# Side-chain changes in a minibinder against a Bradyrhizobium DUF403 protein

The target was a DUF403 domain-containing protein from Bradyrhizobium.

Target sequence: MHRYVARANVDHYLEILKDTNLTTQRRSTTIALLIAELDKLGEDGEHLEFAETKVAGSRQLVAQAASRRDSLALGTSEREDAERRLIHLENVHTVLDDFCHRLRHRIGSRPA

Starting binder sequence: LVNQITESLANTANEYIYNPSDDSDAAARRALRRIDDIARKGVKRVGRRGAARIRRVARIMKRLVRRQQRRERAAR

Computed backbone of the complex, before any changes:
């Protein structure tokens, strides 16, 4: 299986995870599948730029979700929904950040 | 088999994160203990590479649980 197929699968799962209407079980399955695809990419360091791009995109989504939450009135259902979306996106960012951090350490640990 | 174990780890974390409880600290402690238990039993059933992935996923999932616990404490 080509490694850029794993890149496409990561992108696919990240798109699914943008949807805040997922059941807890579907979210869990998708996160586990995402991590499995990231492990395939993590077998060599050529994917660091791809990983950093995804972390940056995820960080931007988190910032946008935080701004939207902050624009909504306390005590409204809209603000509560925005808070749940923010929490979800922060958790996805944590998964991506952990992968990118591990990949940087792997590259930094290679003998020169 | 490794995918089934890592899915179980993720589900344990997400059940805590996305299903609020009256005692969030106790629920977080149960989730953390269950994640450790699943990982401990799981690493015995797989090879070296599978065990490393299980431990890594368990570490990530516990980080998510602890972050949610902090969010819950801040909201009190």
């Amino acid at each position: 299986m080509h490694r850029y197929v794993a890149r496409a699968n990561v992108d696919h799962y990240l798109e699914i995870l943008k949807d805040t209407n997922l059941t807890t079980q579907r979210r869990s399955t998708t996160i586990a599948l995402l991590i499995a695809e990231l492990d395939k990419l993590g077998e060599d360091g050529e994917h660091l730029e791809f990983a950093e791009t995804k972390v940056a995109g995820s960080r931007q989504l988190v910032a946008q979700a935080a701004s939207r939450r902050d624009s909504l009135a306390l005590g409204t259902s809209e603000r509560e929904d925005a808070e749940r979306r923010l929490i979800h996106l922060e958790n996805v960012h944590t998964v991506l950040d952990d992968f990118c951090h591990r990949l940087r350490h792997r590259i930094g640990s290679r003998p020169a | 088999l490794v995918n089934q174990i890592t899915e179980s780890l993720a589900n344990t974390a997400n059940e805590y994160i996305y299903n609020p409880s009256d005692d969030s600290d106790a629920a977080a402690r149960r989730a953390l203990r269950r994640i450790d238990d699943i990982a401990r039993k799981g690493v015995k059933r797989v090879g070296r590479r599978g065990a490393a992935r299980i431990r890594r996923v368990a570490r990530i999932m516990k980080r998510l649980v602890r972050r949610q616990q902090r969010r819950e404490r801040a909201a009190r």

All structures were modeled, and the effects on binding were estimated from them without experimental testing.

## Alanine 10 to methionine

The first candidate changed binder alanine 10 to methionine and was predicted to diminish binding. On helix 1, Ala10 had rested against target Ser28, while methionine also reached Ile31, Ala32 and Ile35. Binder Asn11 gained a hydrogen bond to target Ser28, but binder Arg63 lost its salt bridge to target Asp98. The long side chain may have been too bulky to fit without disturbing the interface. The starting design remained the reference, the best design so far.

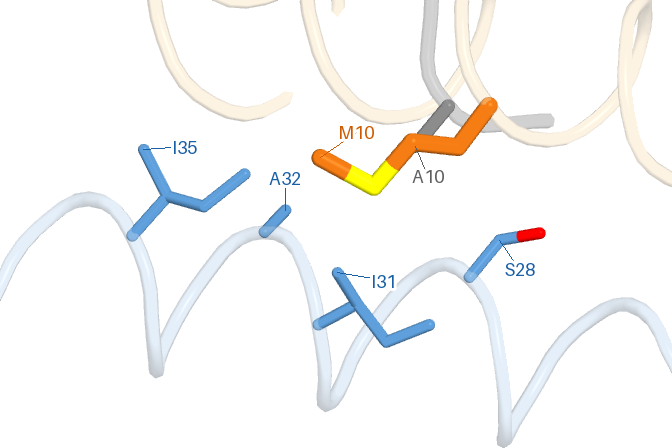
Alanine 10 to methionine, with the old side chain in gray, the new in orange, and target Ser28, Ile31, Ala32 and Ile35 in blue. Here and below, any dashes link polar atoms that lie close in one sampled model; the text goes by what most predictions agree on, which may be fewer bonds.

## Isoleucine 60 to glutamate

Mutating isoleucine 60 to glutamate, on binder helix 3, was disfavored by the calculation. Isoleucine had lain against target Asp98. Glutamate added contact with target Ile35 and a salt bridge to Arg102, but placed its negative charge beside Asp98. That repulsion probably outweighed the gains, and Ile60 stayed.

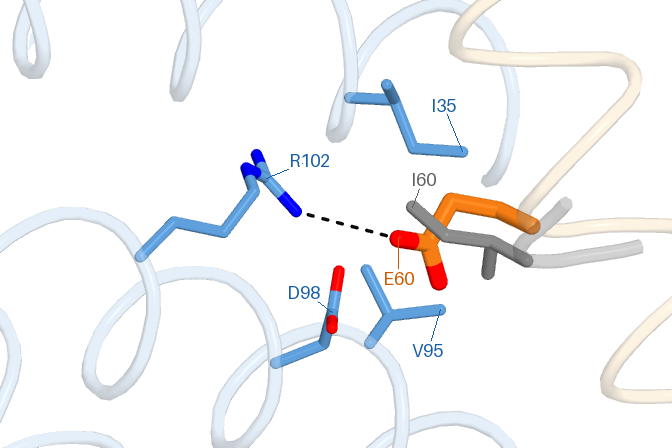
Isoleucine 60 to glutamate, with target Ile35, Val95, Asp98 and Arg102.

## Arginine 71 to glutamate

The change of arginine 71 to glutamate was predicted to diminish binding. From late in helix 3, arginine had touched target Ile87, paired with Glu90 and hydrogen-bonded to Asn91. Glutamate lost these interactions and sat near target Glu83, suggesting a charge mismatch with this acidic patch. The reference was unchanged.

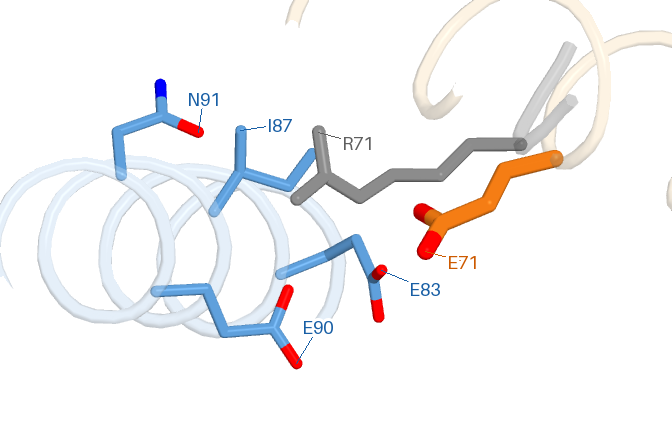
Arginine 71 to glutamate, near target Glu83, Ile87, Glu90 and Asn91.

## Arginine 53 to glutamate

Changing arginine 53 to glutamate left predicted binding about the same, and the mutation was not kept. This helix 3 residue exchanged a salt bridge with target Asp39 for contact with Ala36 and a like charge near Asp39. The contacts did not explain why the reversal was tolerated.

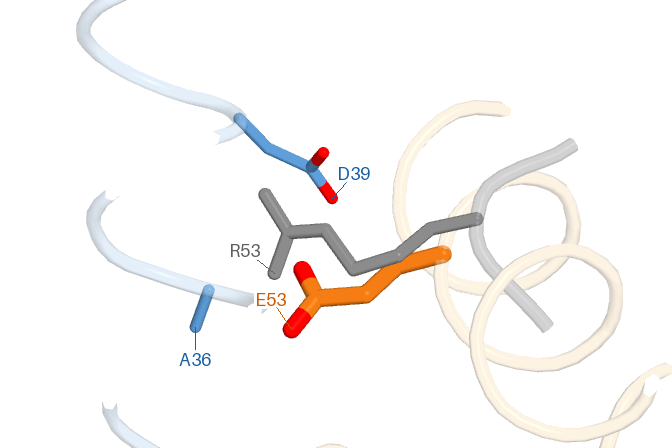
Arginine 53 to glutamate, beside target Ala36 and Asp39.

## Glutamate 15 to histidine

The calculation was indifferent to mutating glutamate 15 to histidine. On helix 1, glutamate had leaned on target Thr24, which histidine only grazed. That contact appeared to contribute little, and the reference retained Glu15.

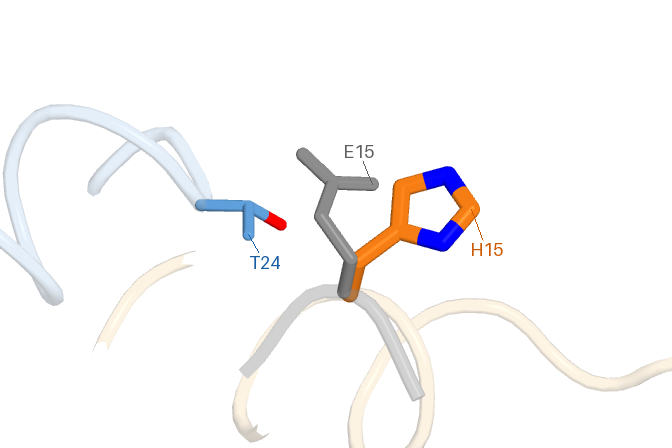
Glutamate 15 to histidine, beside target Thr24.

## Leucine 64 to methionine

Mutation of leucine 64 to methionine was predicted to boost binding, and this candidate became the reference. Leucine, on helix 3, had contacted target Asn91 and Thr94. Methionine kept only Asn91, and the salt bridge between binder Arg63 and target Asp98 disappeared. A flexible, unbranched side chain may have settled more easily against the target helix, although the contacts alone did not account for the gain.

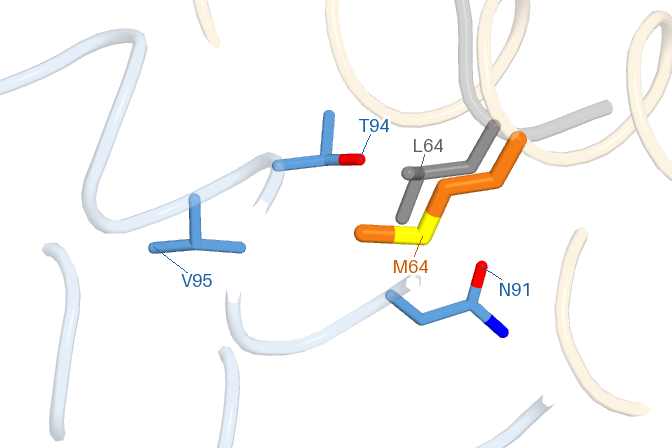
Leucine 64 to methionine, with target Asn91, Thr94 and Val95.

## Asparagine 11 to glutamine

The candidate changing asparagine 11 to glutamine came out level with the new reference in the calculation. Both amides lay against target Ser28 from helix 1, and glutamine hydrogen-bonded to it while extending to Gln25. The longer reach brought no evident advantage, so Asn11 remained.

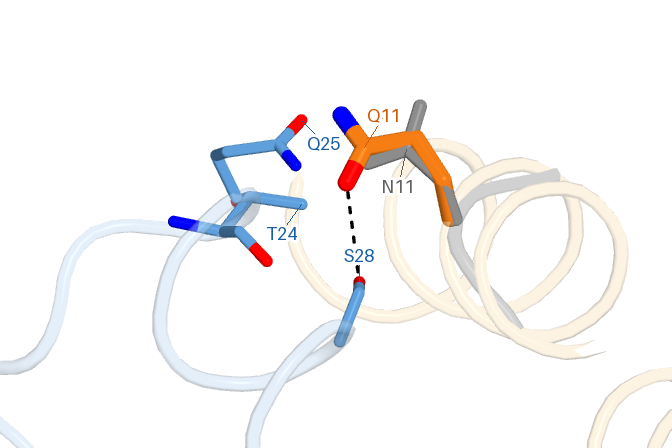
Asparagine 11 to glutamine, near target Thr24, Gln25 and Ser28.

## Asparagine 14 to aspartate

Converting asparagine 14 to aspartate was disfavored by the calculation and was not carried forward. This helix 1 position kept its hydrogen bond to target Ser28 and gained a salt bridge with Arg27, so the contacts offered no obvious cause. One possibility was that drawing a carboxylate away from water cost more than the ion pair returned.

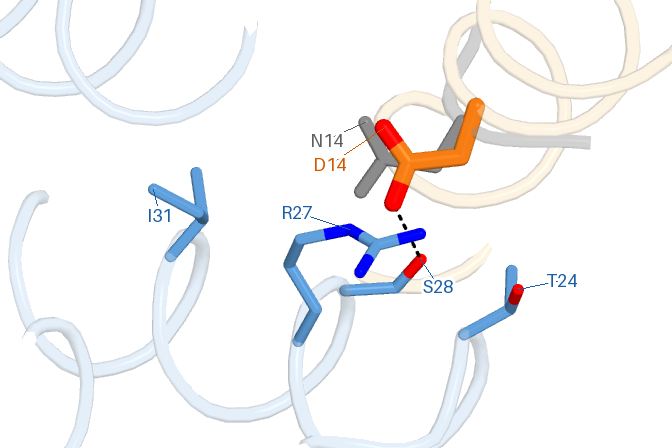
Asparagine 14 to aspartate, with target Thr24, Arg27, Ser28 and Ile31.

## Arginine 71 to leucine

Changing arginine 71 to leucine was predicted to diminish binding. Arginine's contact with target Ile87 and salt bridge to Glu90 gave way to glancing approaches to Glu83 and Ile87. Since both an acidic and a nonpolar replacement had fared worse, the site seemed to call for a long, positively charged side chain. Arg71 was retained.

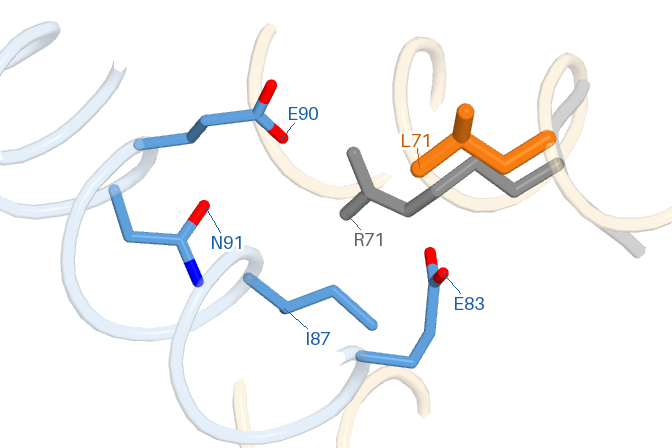
Arginine 71 to leucine, with target Glu83, Ile87, Glu90 and Asn91.

## Methionine 61 to tyrosine

The calculation disfavored mutating methionine 61 to tyrosine, and the reference stood. From helix 3, methionine had only brushed target Ile31 and Ile35, and tyrosine brushed Ile31 alone. The larger changes lay elsewhere: binder Glu7 lost its hold on target Thr29, and binder Ala10 left target Ser28. Binder Arg67 gained contact with target Glu90, while binder Arg59 approached the like charge of target Arg102. The bulky ring may have shifted how the binder's helices sat on the target.

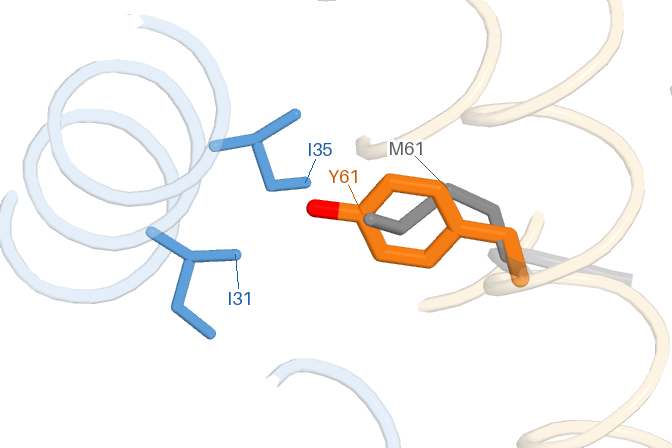
Methionine 61 to tyrosine, near target Ile31 and Ile35.

## Arginine 59 to tyrosine

Mutating arginine 59 to tyrosine had no appreciable effect on predicted binding. Arginine had formed a salt bridge from helix 3 to target Asp98, which tyrosine scarcely reached. The ion pair therefore looked dispensable, though Arg59 stayed in the reference.

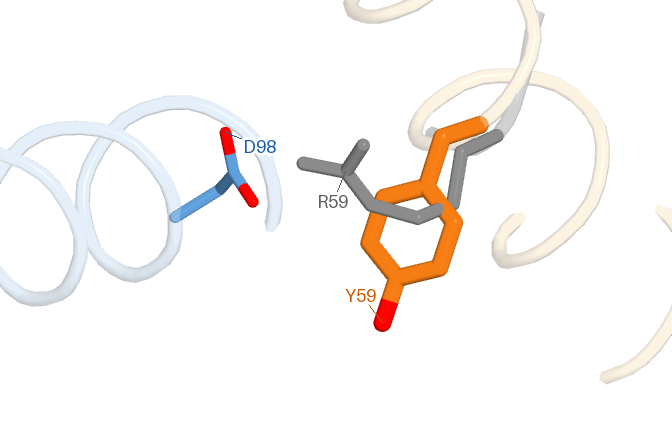
Arginine 59 to tyrosine, beside target Asp98.

## Alanine 10 to valine

The mutation of alanine 10 to valine was favored by the calculation and joined Met64 in the reference. Valine preserved the contact with target Ser28 and added Ile31, while binder Thr6 and Glu7 came to rest on target Ala32. Methionine had reached more of the target from this position yet fared worse, which suggested that a compact nonpolar group filled the available space without crowding it.

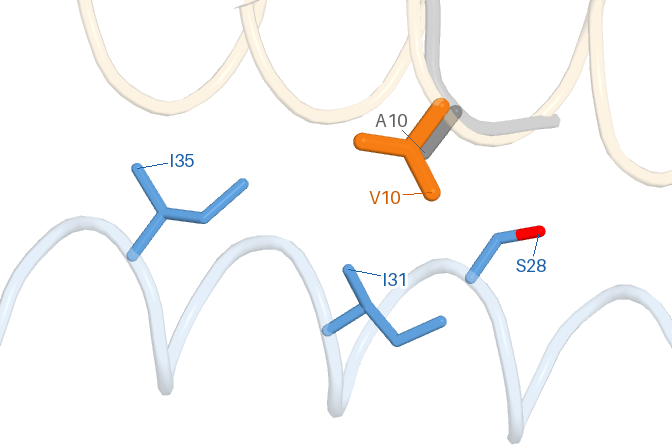
Alanine 10 to valine, with target Ser28, Ile31 and Ile35.

## Glutamate 15 to lysine

Predicted binding was essentially unchanged on mutating glutamate 15 to lysine, and the candidate was set aside. Like histidine, lysine made only a faint approach to target Thr24, where glutamate had rested. Neither that contact nor the sign of the charge seemed to matter much.

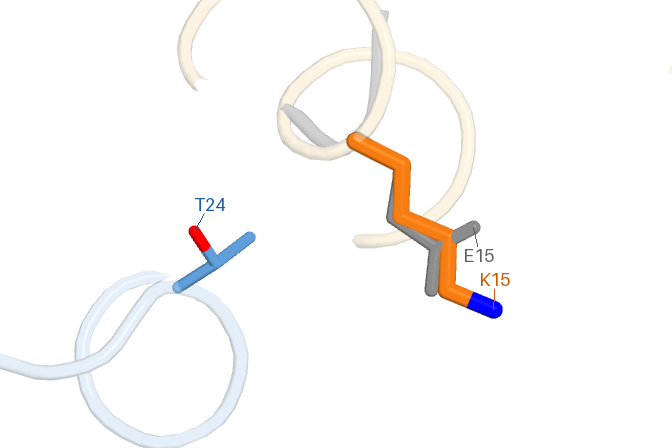
Glutamate 15 to lysine, beside target Thr24.

## Serine 24 to aspartate

Changing binder serine 24 to aspartate was neutral in the calculation. Neither side chain made lasting contact with the target from this helix 2 position, which plausibly explained the result. The reference kept its serine.

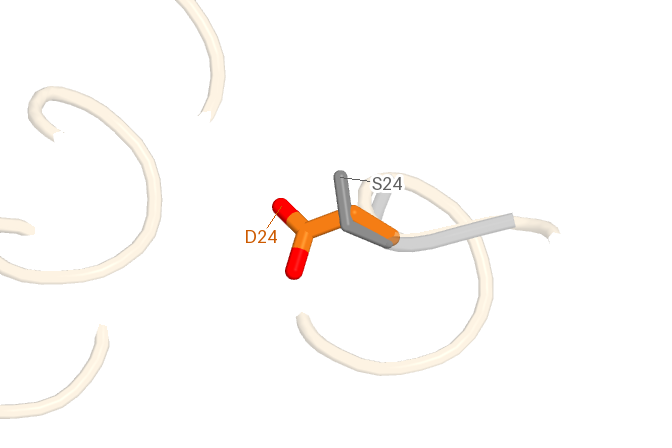
Serine 24 to aspartate, with no target residue near enough to be drawn.

## Glutamate 7 to isoleucine

The mutation of glutamate 7 to isoleucine was neither favored nor disfavored, and was not adopted. Isoleucine maintained the helix 1 contacts with target Thr29 and Ala32 but could not make glutamate's hydrogen bonds to Gln25 and Thr29. Binder Thr6 also withdrew from target Ala32. The hydrogen bonds may have offered little advantage over bonds to water.

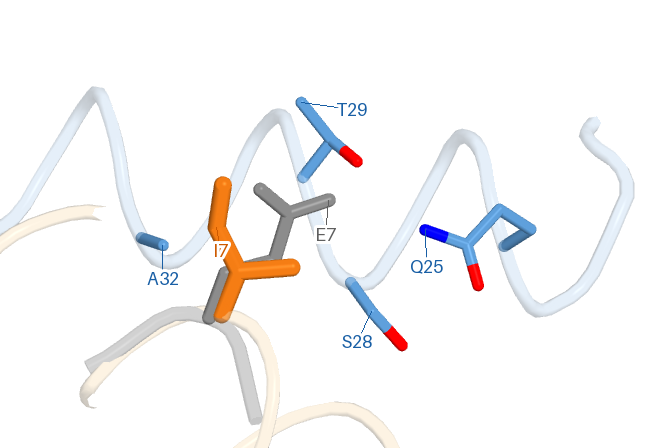
Glutamate 7 to isoleucine, with target Gln25, Ser28, Thr29 and Ala32.

## Tyrosine 18 to aspartate

Changing tyrosine 18 to aspartate was predicted to boost binding, and the candidate became the reference. On helix 1, tyrosine had lain against target Arg27 and His88 and hydrogen-bonded to Asn91. Aspartate instead formed a salt bridge with Arg27, nestled against Thr24 and hydrogen-bonded to Thr24 and His88.

A small carboxylate apparently suited this polar, basic site better than an aromatic ring. The gain came even though binder Glu7 lost contact with target Ala32 and binder Arg59 lost its salt bridge to target Asp98. Aspartate at binder position 14 had also paired with target Arg27, so the placement of the charge and its surrounding partners probably mattered.

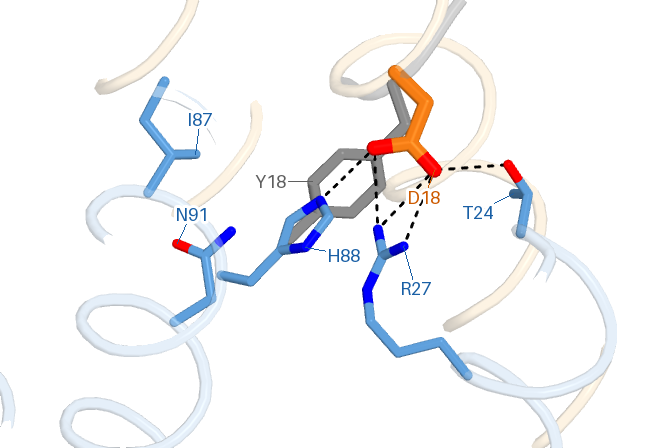
Tyrosine 18 to aspartate, with target Thr24, Arg27, His88 and Asn91.

## Asparagine 11 to arginine

Mutating asparagine 11 to arginine made little difference to predicted binding, leaving the reference in place. Arginine stayed against target Ser28 without asparagine's hydrogen bond, and binder Glu7 regained contact with target Ala32. These changes may have been minor or may have offset each other.

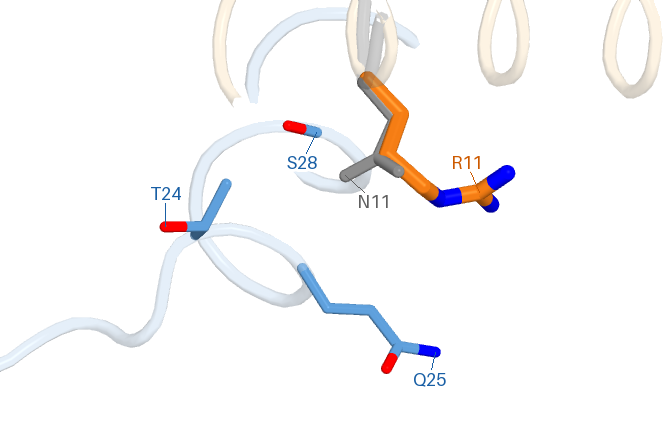
Asparagine 11 to arginine, near target Thr24, Gln25 and Ser28.

## Arginine 53 to glutamine

The candidate changing arginine 53 to glutamine was computed to be on a par with the reference and did not replace it. Arginine had spanned target Ile35, Ala36 and Asp39, with a salt bridge to the last, whereas glutamine simply touched Asp39. Binder Thr6 and Glu7 gained contact with target Ile35 and Ala32, respectively, and binder Arg59 paired again with target Asp98. As with glutamate here, the positive charge appeared unnecessary.

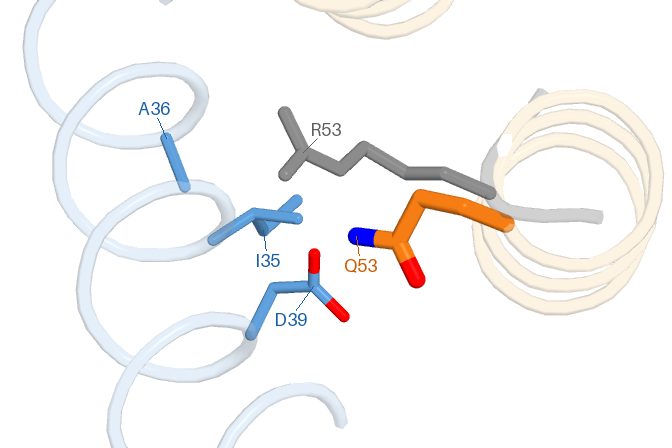
Arginine 53 to glutamine, with target Ile35, Ala36 and Asp39.

## Asparagine 11 to serine

Shortening asparagine 11 to serine left predicted binding about where it was, and Asn11 was kept. Serine lost the hydrogen bond to target Ser28 and hardly reached that residue, while binder Thr6 met target Ile35 and binder Glu7 met target Ala32. Together with glutamine and arginine, this suggested a position tolerant of polar side chains of varied length.

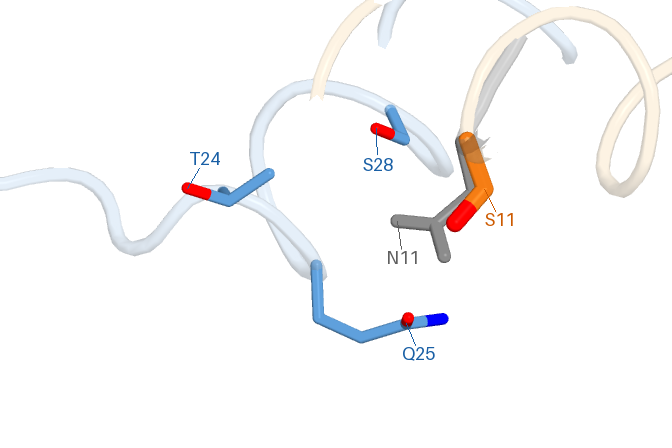
Asparagine 11 to serine, near target Thr24, Gln25 and Ser28.

## The design with Val10, Asp18 and Met64

The best candidate of the series combined leucine 64 to methionine, alanine 10 to valine and tyrosine 18 to aspartate. The calculation favored it over the starting design by a large margin, and its interface was predicted with confidence.

Final binder sequence: LVNQITESLVNTANEYIDNPSDDSDAAARRALRRIDDIARKGVKRVGRRGAARIRRVARIMKRMVRRQQRRERAAR

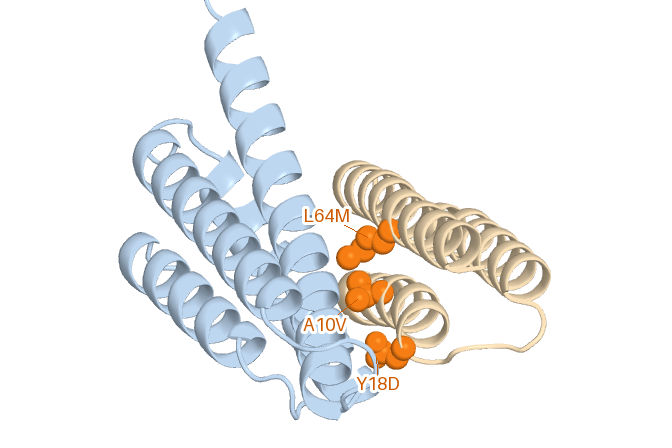
The final complex, with the target in pale blue, the binder in pale orange and the side chains that differ from the start as orange spheres.

## What the predictions favored against this target

Binder helices 1 and 3 carried the modeled interface. On helix 1, the predictions favored a compact nonpolar residue at position 10 against target Ser28 and Ile31, a neutral amide at 14 bonded to Ser28, and a short acid at 18 among Thr24, Arg27 and His88.

On helix 3, they favored isoleucine over an acid at position 60 beside target Asp98, flexible methionine at 64 against Asn91, and arginine at 71 across Ile87 and Glu90. Binder Arg49 and Arg56 also paired with target Glu43 and Asp39, and binder Val57 and Arg67 met target Ile35 and Thr94, but these positions were never varied. Binder positions 7, 11, 15, 24, 53 and 59 tolerated the replacements tried.

The changes to avoid, according to the predictions, were a long side chain such as methionine at 10, a bulky ring such as tyrosine at 61, an acid at 14 or 60, and removal of the arginine at 71. An added contact or salt bridge was by itself a poor guide, and side chains appeared to help when their size and charge suited the whole neighborhood.